Side-chain preferences of a minibinder against a YqcC family protein

The target is a YqcC family protein from Anaerobiospirillum, or possibly one domain of it. The site combines helices and neighbouring loops, with aromatic and aliphatic side chains lying among charged ones.

Target sequence: MSKHHQHKKQHDRKAIAEHLQQLEDELHALELWGGSAKRPSDQVLAQLSPMGINEIEFHEWLEYVLVERFRELLEQELPLPDYMLVHTYAQEVYRGEWGKYRKLIGILQELDKLISIREAEQK

Starting binder, 67 residues: MSEDELSPEAEEFLVRVMRETFDEAGKKGNLDLGVEAVFNMFYAPGPNKRFLELIREVAEEWKRENQ

A model of the two together, with the target as the first chain:
């Protein structure tokens, strides 16, 4: 019997990049992807309150904050966060419309799973 | 107009998100990680004081409800 005693997890960076692309593709399908022409200024993005509440739309936060940040980290080969729950934002933002946004929420659930390699430690 | 305040609507929304997040993480024994996830969302110029108070309040309430 072979057991993998993995005490240290590593990100599947390829899968994360693939899910960021799936997120972009779904935002395009929902007609929510704004592109560079609609990007908030760097000044606006630098001054956002927590999660950009009341300042930008959630889909804009996904595009211009989440996707851009993770792609930068991947391109620069920098450490990624090791725990994230963003799909819970999506569930609340789209409450009452989960049928329409089910695929988007599902992509975010998979991304959360791929990022969240840290779990409660047992000792 | 204070940097340390949130509108009532923003607070209500954030509380709902926090509760969903803490429920998701806490059911797996990861409440502290859920709190960290909410705290580590990207924004500048840094954490809003009211936001930090809400995190603590909602996490403590979650703990009491899920003893």
């Amino acid at each position: 019997m072979s057991k993998h005693h993995q005490h240290k997890k590593q990100h599947d960076r390829k899968a994360i990049a693939e899910h960021l692309q799936q997120l972009e593709d779904e935002l395009h399908a929902l007609e929510l992807w704004g592109g560079s022409a609609k990007r908030p200024s760097d000044q606006v993005l630098a001054q956002l309150s927590p999660m950009g509440i009341n300042e930008i739309e959630f889909h804009e936060w996904l595009e211009y904050v989440l996707v851009e940040r993770f792609r930068e980290l991947l391109e620069q080969e920098l450490p990624l966060p090791d725990y994230m729950l963003v799909h819970t934002y999506a569930q609340e933002v789209y409450r009452g419309e989960w049928g329409k946004y089910r695929k988007l929420i599902g992509i975010l659930q998979e991304l959360d799973k791929l990022i969240s390699i840290r779990e409660a430690e047992q000792k | 107009m204070s940097e340390d305040e949130l509108s009532p609507e923003a607070e209500e929304f954030l509380v709902r998100v926090m509760r969903e997040t803490f429920d998701e993480a806490g059911k797996k024994g990861n409440l502290d990680l859920g709190v960290e996830a909410v705290f580590n969302m990207f924004y500048a110029p840094g954490p809003n004081k009211r936001f930090l108070e809400l995190i603590r309040e909602v996490a403590e309430e979650w703990k009491r409800e899920n003893q």

All structures and outcomes described here come from computation, and none has been measured. In the starting model, the binder's first helix lies along target Leu85, Thr88, Tyr89 and Glu92 and reaches the loop carrying Met51. Its second helix meets target Tyr83, Trp61 and Arg118, and the following loop rests on target Pro50. Each mutant is made from, and compared with, the reference: the best design so far, initially the starting binder.

1. F13R with Y43R ranks worse than the reference. Binder Phe13, in helix 1, ordinarily sits against target Ile53, Glu92 and Val93, and the binder's loop residue Tyr43 against target Pro50. The mutant cannot be placed reliably, so its contacts are unknown, but trading aromatic rings for charges probably suits these largely nonpolar patches poorly.

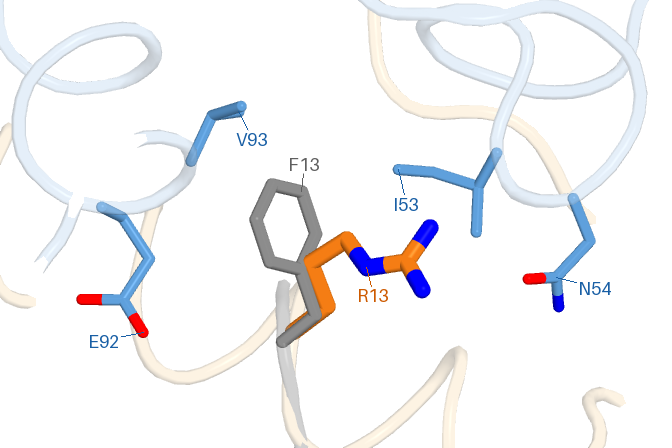
F13R laid onto the reference pose, with the old side chain gray, the new one orange, and target Ile53, Asn54, Glu92 and Val93 blue. These views use one predicted model apiece and draw its polar contacts as dashes; the text counts only contacts that most of the models share.

2. N30H and A44M together rank worse. In the reference, binder Asn30 in helix 2 hydrogen-bonds to the backbone of target Ala120, while binder Ala44 grazes target Ala46, Gln47 and Leu48. Histidine may lose that bond, or methionine may crowd the loop, but there is no dependable model of the mutant to decide between them.

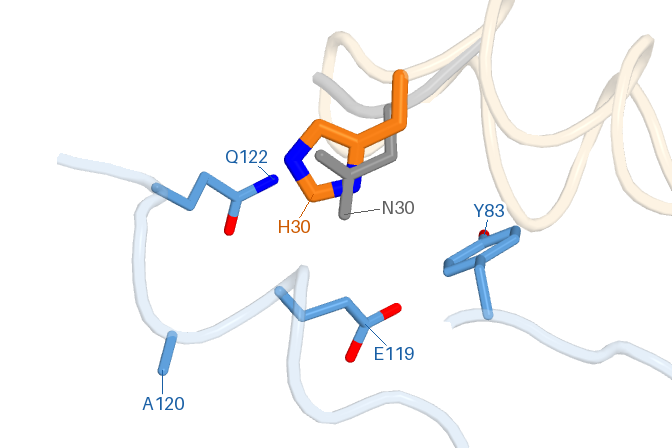
N30H beside target Tyr83, Glu119, Ala120 and Gln122.

3. The mutant carrying V17N and E20S ranks worse. On helix 1, Val17 normally lies against target Tyr89 and Glu92, and Glu20 against target Thr88. The new arrangement is uncertain. A polar amide is plausibly a poor replacement for valine beside an aromatic ring, and both asparagine and serine are weak helix formers.

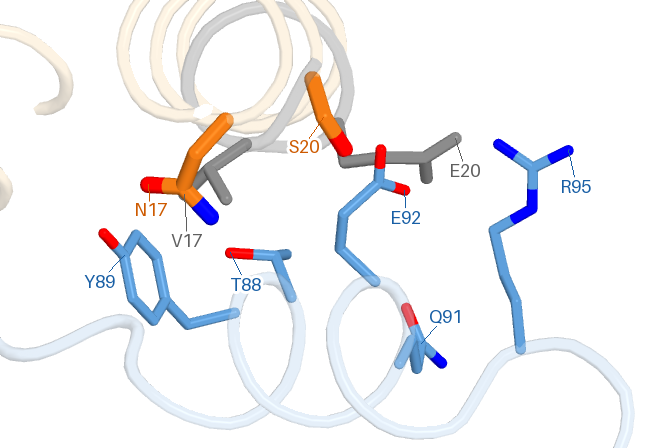
V17N and E20S with target Thr88, Tyr89, Gln91, Glu92 and Arg95.

4. D4Y with P45L ranks far better, and both substitutions enter the reference. Binder position 4 makes no persistent target contact as either residue. At binder position 45, proline skims target Ala46, whereas leucine skims target Pro50. Binder Ala44 gains contact with target Gln47, and binder Phe51 leaves target Pro50. Removing proline may let the loop settle differently, but these modest shifts do not explain so large a gain.

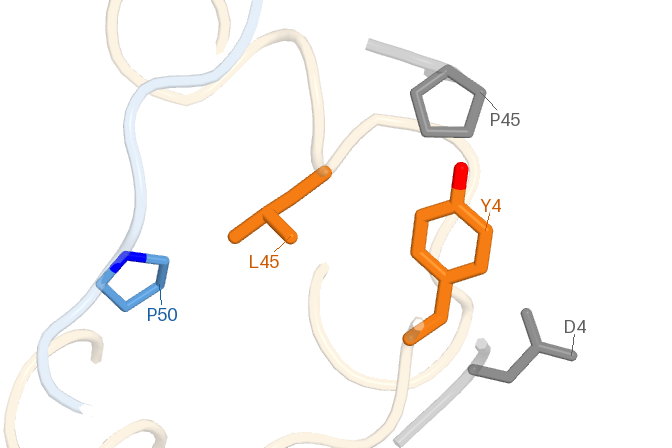
P45L and D4Y, with the old binder laid onto the new pose and target Pro50 drawn.

5. Combining L33R and Y43W gives a far worse ranking. Binder Arg33, in helix 2, keeps leucine's contacts with target Tyr83 and Arg118, but brings a positive charge close to the latter. Binder residue 43 shifts from target Ala46 to Leu48. The salt bridge from binder Glu36 to target Arg118 disappears, as does binder Asn30's hydrogen bond, so repulsion may be disturbing this end of the interface.

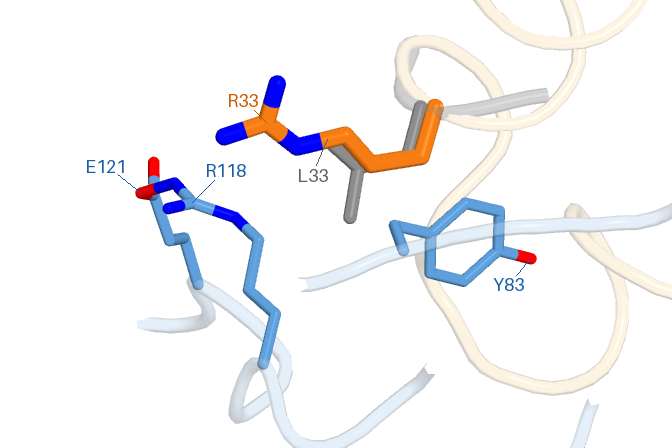
L33R near target Tyr83, Arg118 and Glu121.

6. With A10E and E20R, the design ranks far better and becomes the reference. Binder Glu20 holds a negative charge near target Glu92; arginine turns this into a salt bridge, keeps contact with target Thr88 and extends to Gln91 and Trp98. That reversal plausibly outweighs its proximity to the positive target Arg95. However, binder Glu10 also lies more fully against target Met51 than alanine does, and binder Arg16 gains contact with target Arg95, so neither substitution can take sole credit.

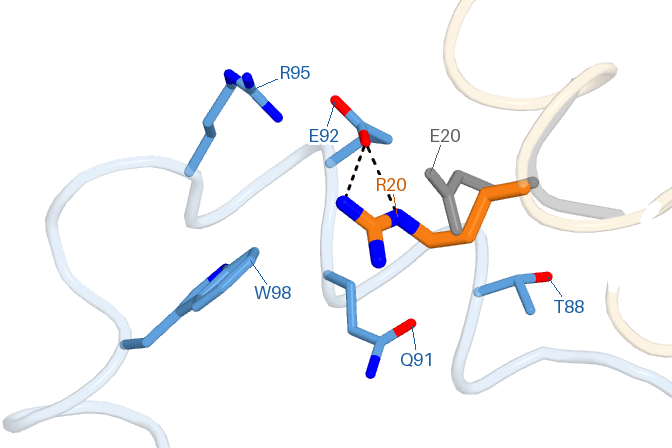
E20R among target Thr88, Gln91, Glu92, Arg95 and Trp98.

7. R16W plus F42L ranks far worse than this new reference. Binder Arg16 ordinarily forms its own salt bridge with target Glu92, and the binder's loop residue Phe42 contacts target Pro50 and Tyr89. No trustworthy pose emerges for the mutant. Tryptophan cannot supply the charge and leucine lacks the broad aromatic face, so either loss could matter.

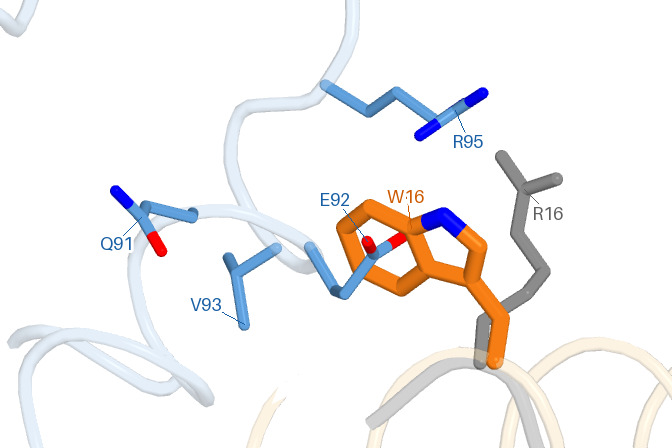
R16W laid onto the reference pose, with target Gln91, Glu92, Val93 and Arg95.

8. The pair E10P and R20I ranks far worse. Binder Ile20 still touches target Thr88 and Glu92, but gives up the salt bridge and the reach to Gln91 and Trp98. Binder Pro10 meets target Pro50 instead of Met51 and may distort helix 1. New contacts from binder Met41 to target Trp61 and Val86 evidently do not compensate.

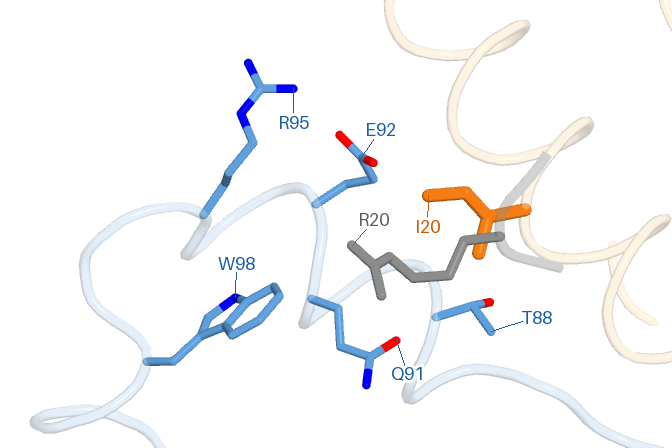
R20I with target Thr88, Gln91, Glu92, Arg95 and Trp98.

9. Introducing A37M and Y43L makes the ranking far worse. Binder Met37, in helix 2, rests on target Tyr83, Met84 and Leu85, a surface alanine hardly reaches. In this reference, binder Tyr43 contacts target Leu48 and hydrogen-bonds to the backbone of target Leu45; leucine holds no lasting contact there. Losing that loop anchor is a likely cost, although methionine could also be too bulky.

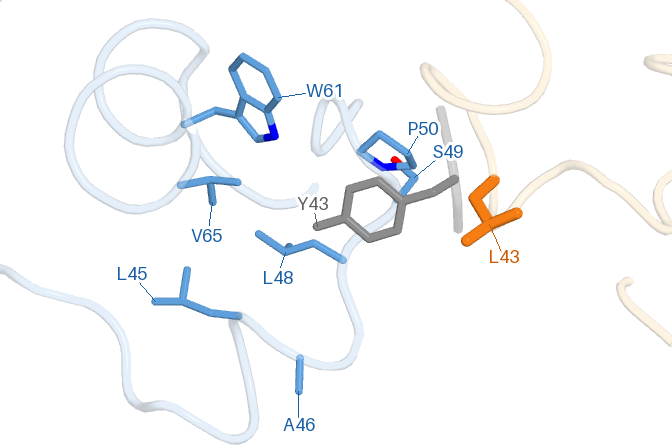
Y43L near target Leu45, Ala46, Leu48, Pro50 and Trp61.

10. L14V together with F42I ranks far worse. Binder residue 14, in helix 1, loses contact with target Met51, and binder residue 42 loses target Pro50 and Tyr89. Both replacements remain hydrophobic, but are smaller and branch next to the backbone, suggesting that reach and shape matter here.

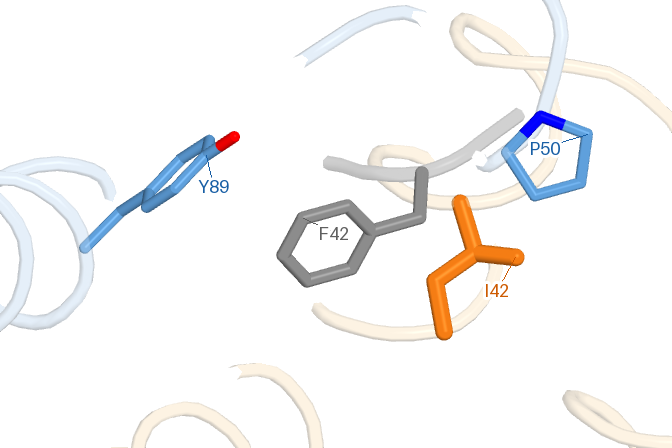
F42I with target Pro50 and Tyr89.

11. When L14V is paired with R20D, the mutant ranks worse. Binder Val14 again falls short of target Met51. Binder Asp20 touches target Thr88 and Glu92, but replaces the salt bridge with neighbouring negative charges. This fits a preference for positive charge at position 20, though the valine may contribute to the decline.

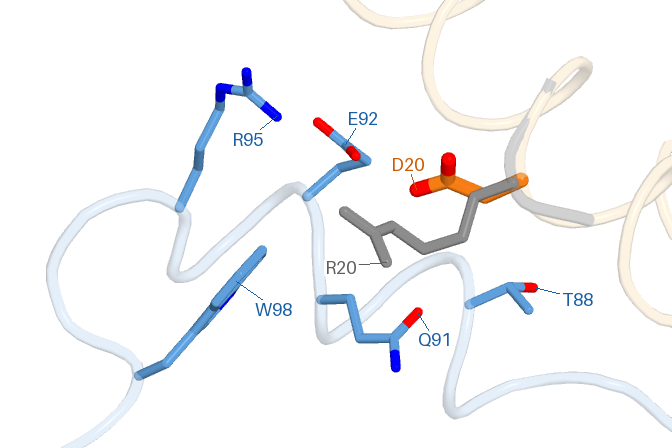
R20D facing target Thr88, Gln91, Glu92, Arg95 and Trp98.

12. L14M and M41W rank worse than the reference. Binder Met41, at the end of helix 2, lies on target Leu85 and Tyr89. Tryptophan keeps the latter and exchanges the former for target Phe58, Trp61 and Val86. Meanwhile, binder Met14 fails to hold target Met51. Either the large ring fits less well than its contacts suggest, or the loss at position 14 outweighs it.

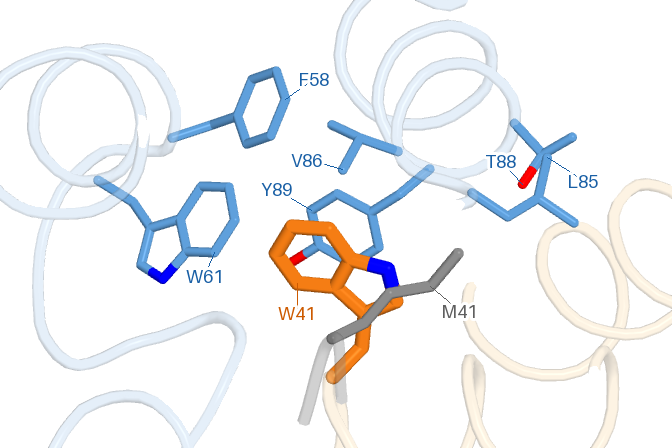
M41W among target Phe58, Trp61, Leu85, Val86 and Tyr89.

13. T21S with Y43W ranks far worse. Binder Ser21, in helix 1, preserves the hydrogen bond to target Thr88 but, lacking threonine's methyl group, loses target Leu85. Binder Trp43 only brushes target Ala46, forfeiting tyrosine's backbone hydrogen bond and its contact with target Leu48. Both seemingly conservative substitutions thus remove interactions that may be useful.

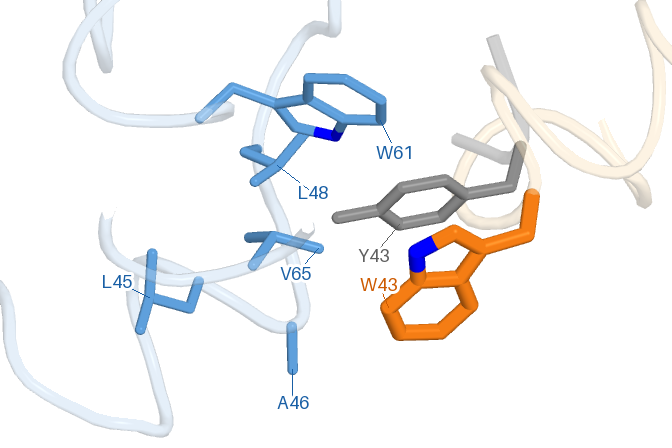
Y43W beside target Leu45, Ala46, Leu48, Trp61 and Val65.

14. For E36D plus M41Y, the ranking is far worse. The shorter binder Asp36 scarcely reaches target Arg118, and the salt bridge is lost. Binder Tyr41 adds hydrogen bonds to target Thr88 and the backbone of target Leu85, yet binder Tyr43 comes off target Leu48. The new bonds may not repay these losses and the cost of burying a hydroxyl.

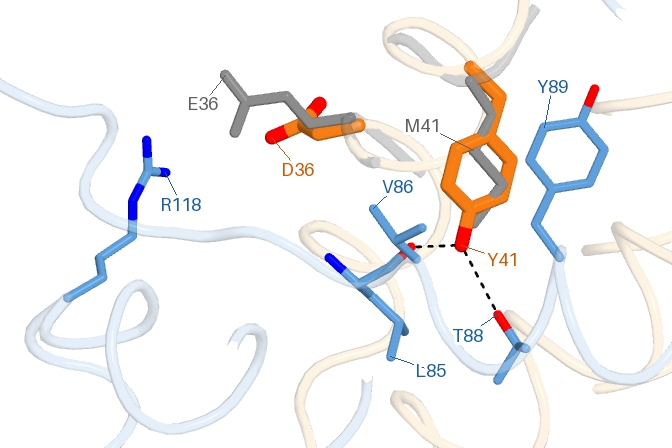
M41Y and E36D with target Leu85, Val86, Thr88, Tyr89 and Arg118.

15. The mutant with E10D and L14F ranks far worse. Both binder positions contact target Met51 in the reference, and both leave it: Asp10 lightly touches target Asn54, while Phe14 rests on target Ile53. As with valine and methionine, the replacement at position 14 seems unable to reproduce leucine's fit against this loop.

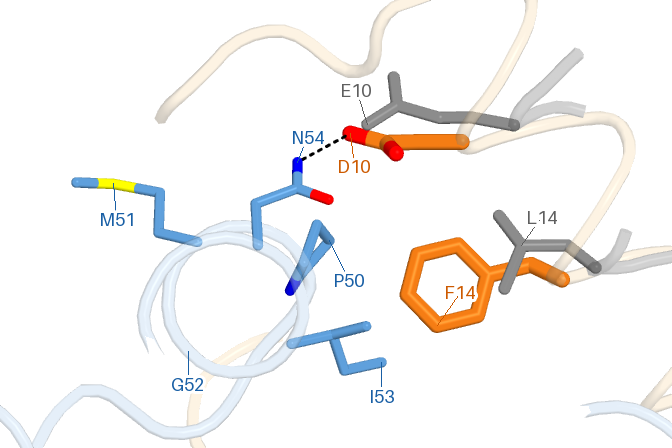
E10D and L14F along the target loop from Pro50 to Asn54.

16. R16Y combined with M41L ranks far worse. Tyrosine removes the charge that binder Arg16 offers target Glu92, and leucine puts a branched side chain where the flexible binder Met41 meets target Leu85 and Tyr89. Either could be responsible, but the mutant's position on the target is too uncertain to tell.

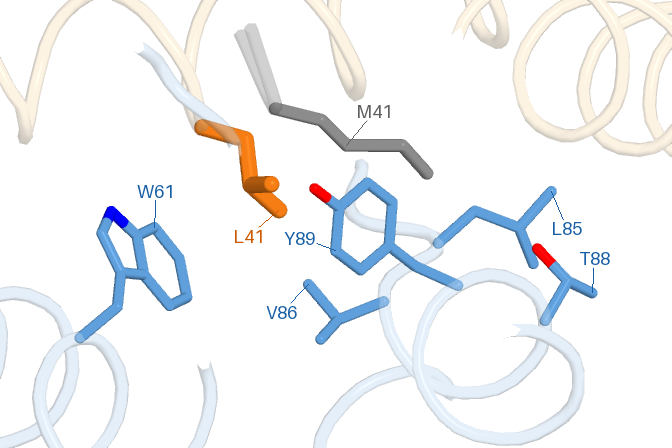
M41L near target Trp61, Leu85, Val86, Thr88 and Tyr89.

17. A37D and Y43F give a mutant that ranks far worse. Its model is unreliable, so the explanation rests on the reference. Phenylalanine lacks the hydroxyl with which binder Tyr43 presumably bonds to the backbone of target Leu45. Aspartate at binder position 37 would also put a charge beside target Tyr83 and Leu85, probably an unfavorable setting.

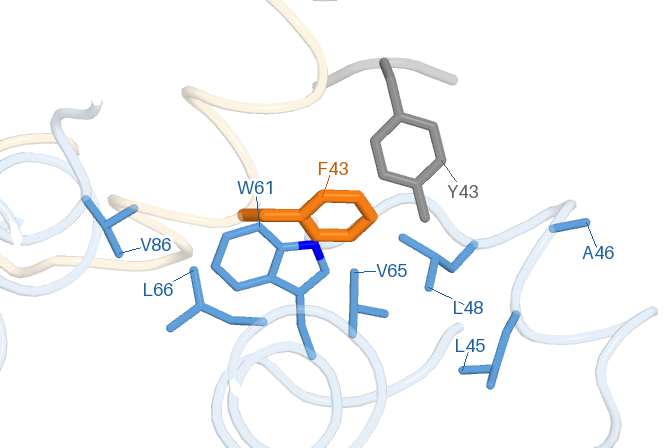
Y43F laid onto the reference pose, with target Leu45, Ala46, Leu48, Trp61 and Val65.

The best design overall is mutant 6, which carries D4Y, A10E, E20R and P45L. It ranks far better than the starting binder, and its interface is predicted with confidence.

Final sequence: MSEYELSPEEEEFLVRVMRRTFDEAGKKGNLDLGVEAVFNMFYALGPNKRFLELIREVAEEWKRENQ

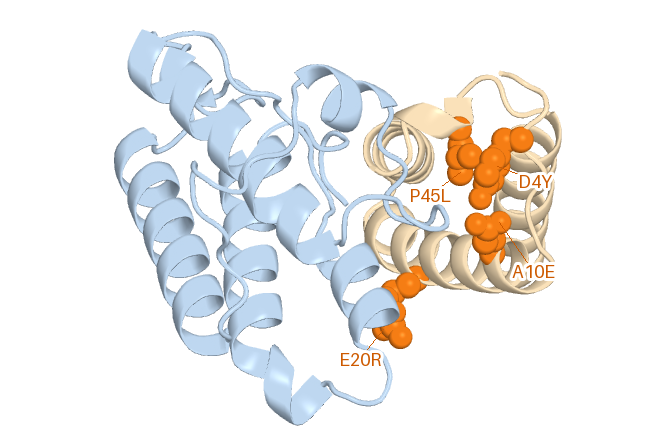
The final complex, with the target pale blue, the binder pale orange and the side chains that differ from the start as orange spheres.

The predictions favor a hydrophobic centre flanked by complementary charges, although paired substitutions make each individual preference an inference. Around target Tyr89, Pro50 and Met51, the favored binder presents aromatic Phe13 and Phe42 alongside nonpolar Leu14, Val17 and Met41, with Glu10 long enough to lie against target Met51. Binder Arg16 and Arg20 pair with target Glu92, while binder Glu36 pairs with target Arg118, next to an uncharged binder Leu33. Binder Thr21 and Tyr43 each combine nonpolar contact with a hydrogen bond, to target Thr88 and the backbone of target Leu45 respectively. Binder Tyr4 and Leu45 are favored as a pair, for reasons the contacts leave unclear.

The predictions argue against acidic residues facing target Glu92, a positive charge beside target Arg118, and polar groups on the hydrophobic patches. They also disfavor shortening the side chains that reach the target, or replacing binder Tyr43. Extra bulk is no sure route to stronger predicted binding: the mutants with larger side chains at binder positions 37 and 41 rank worse even where they gain contacts.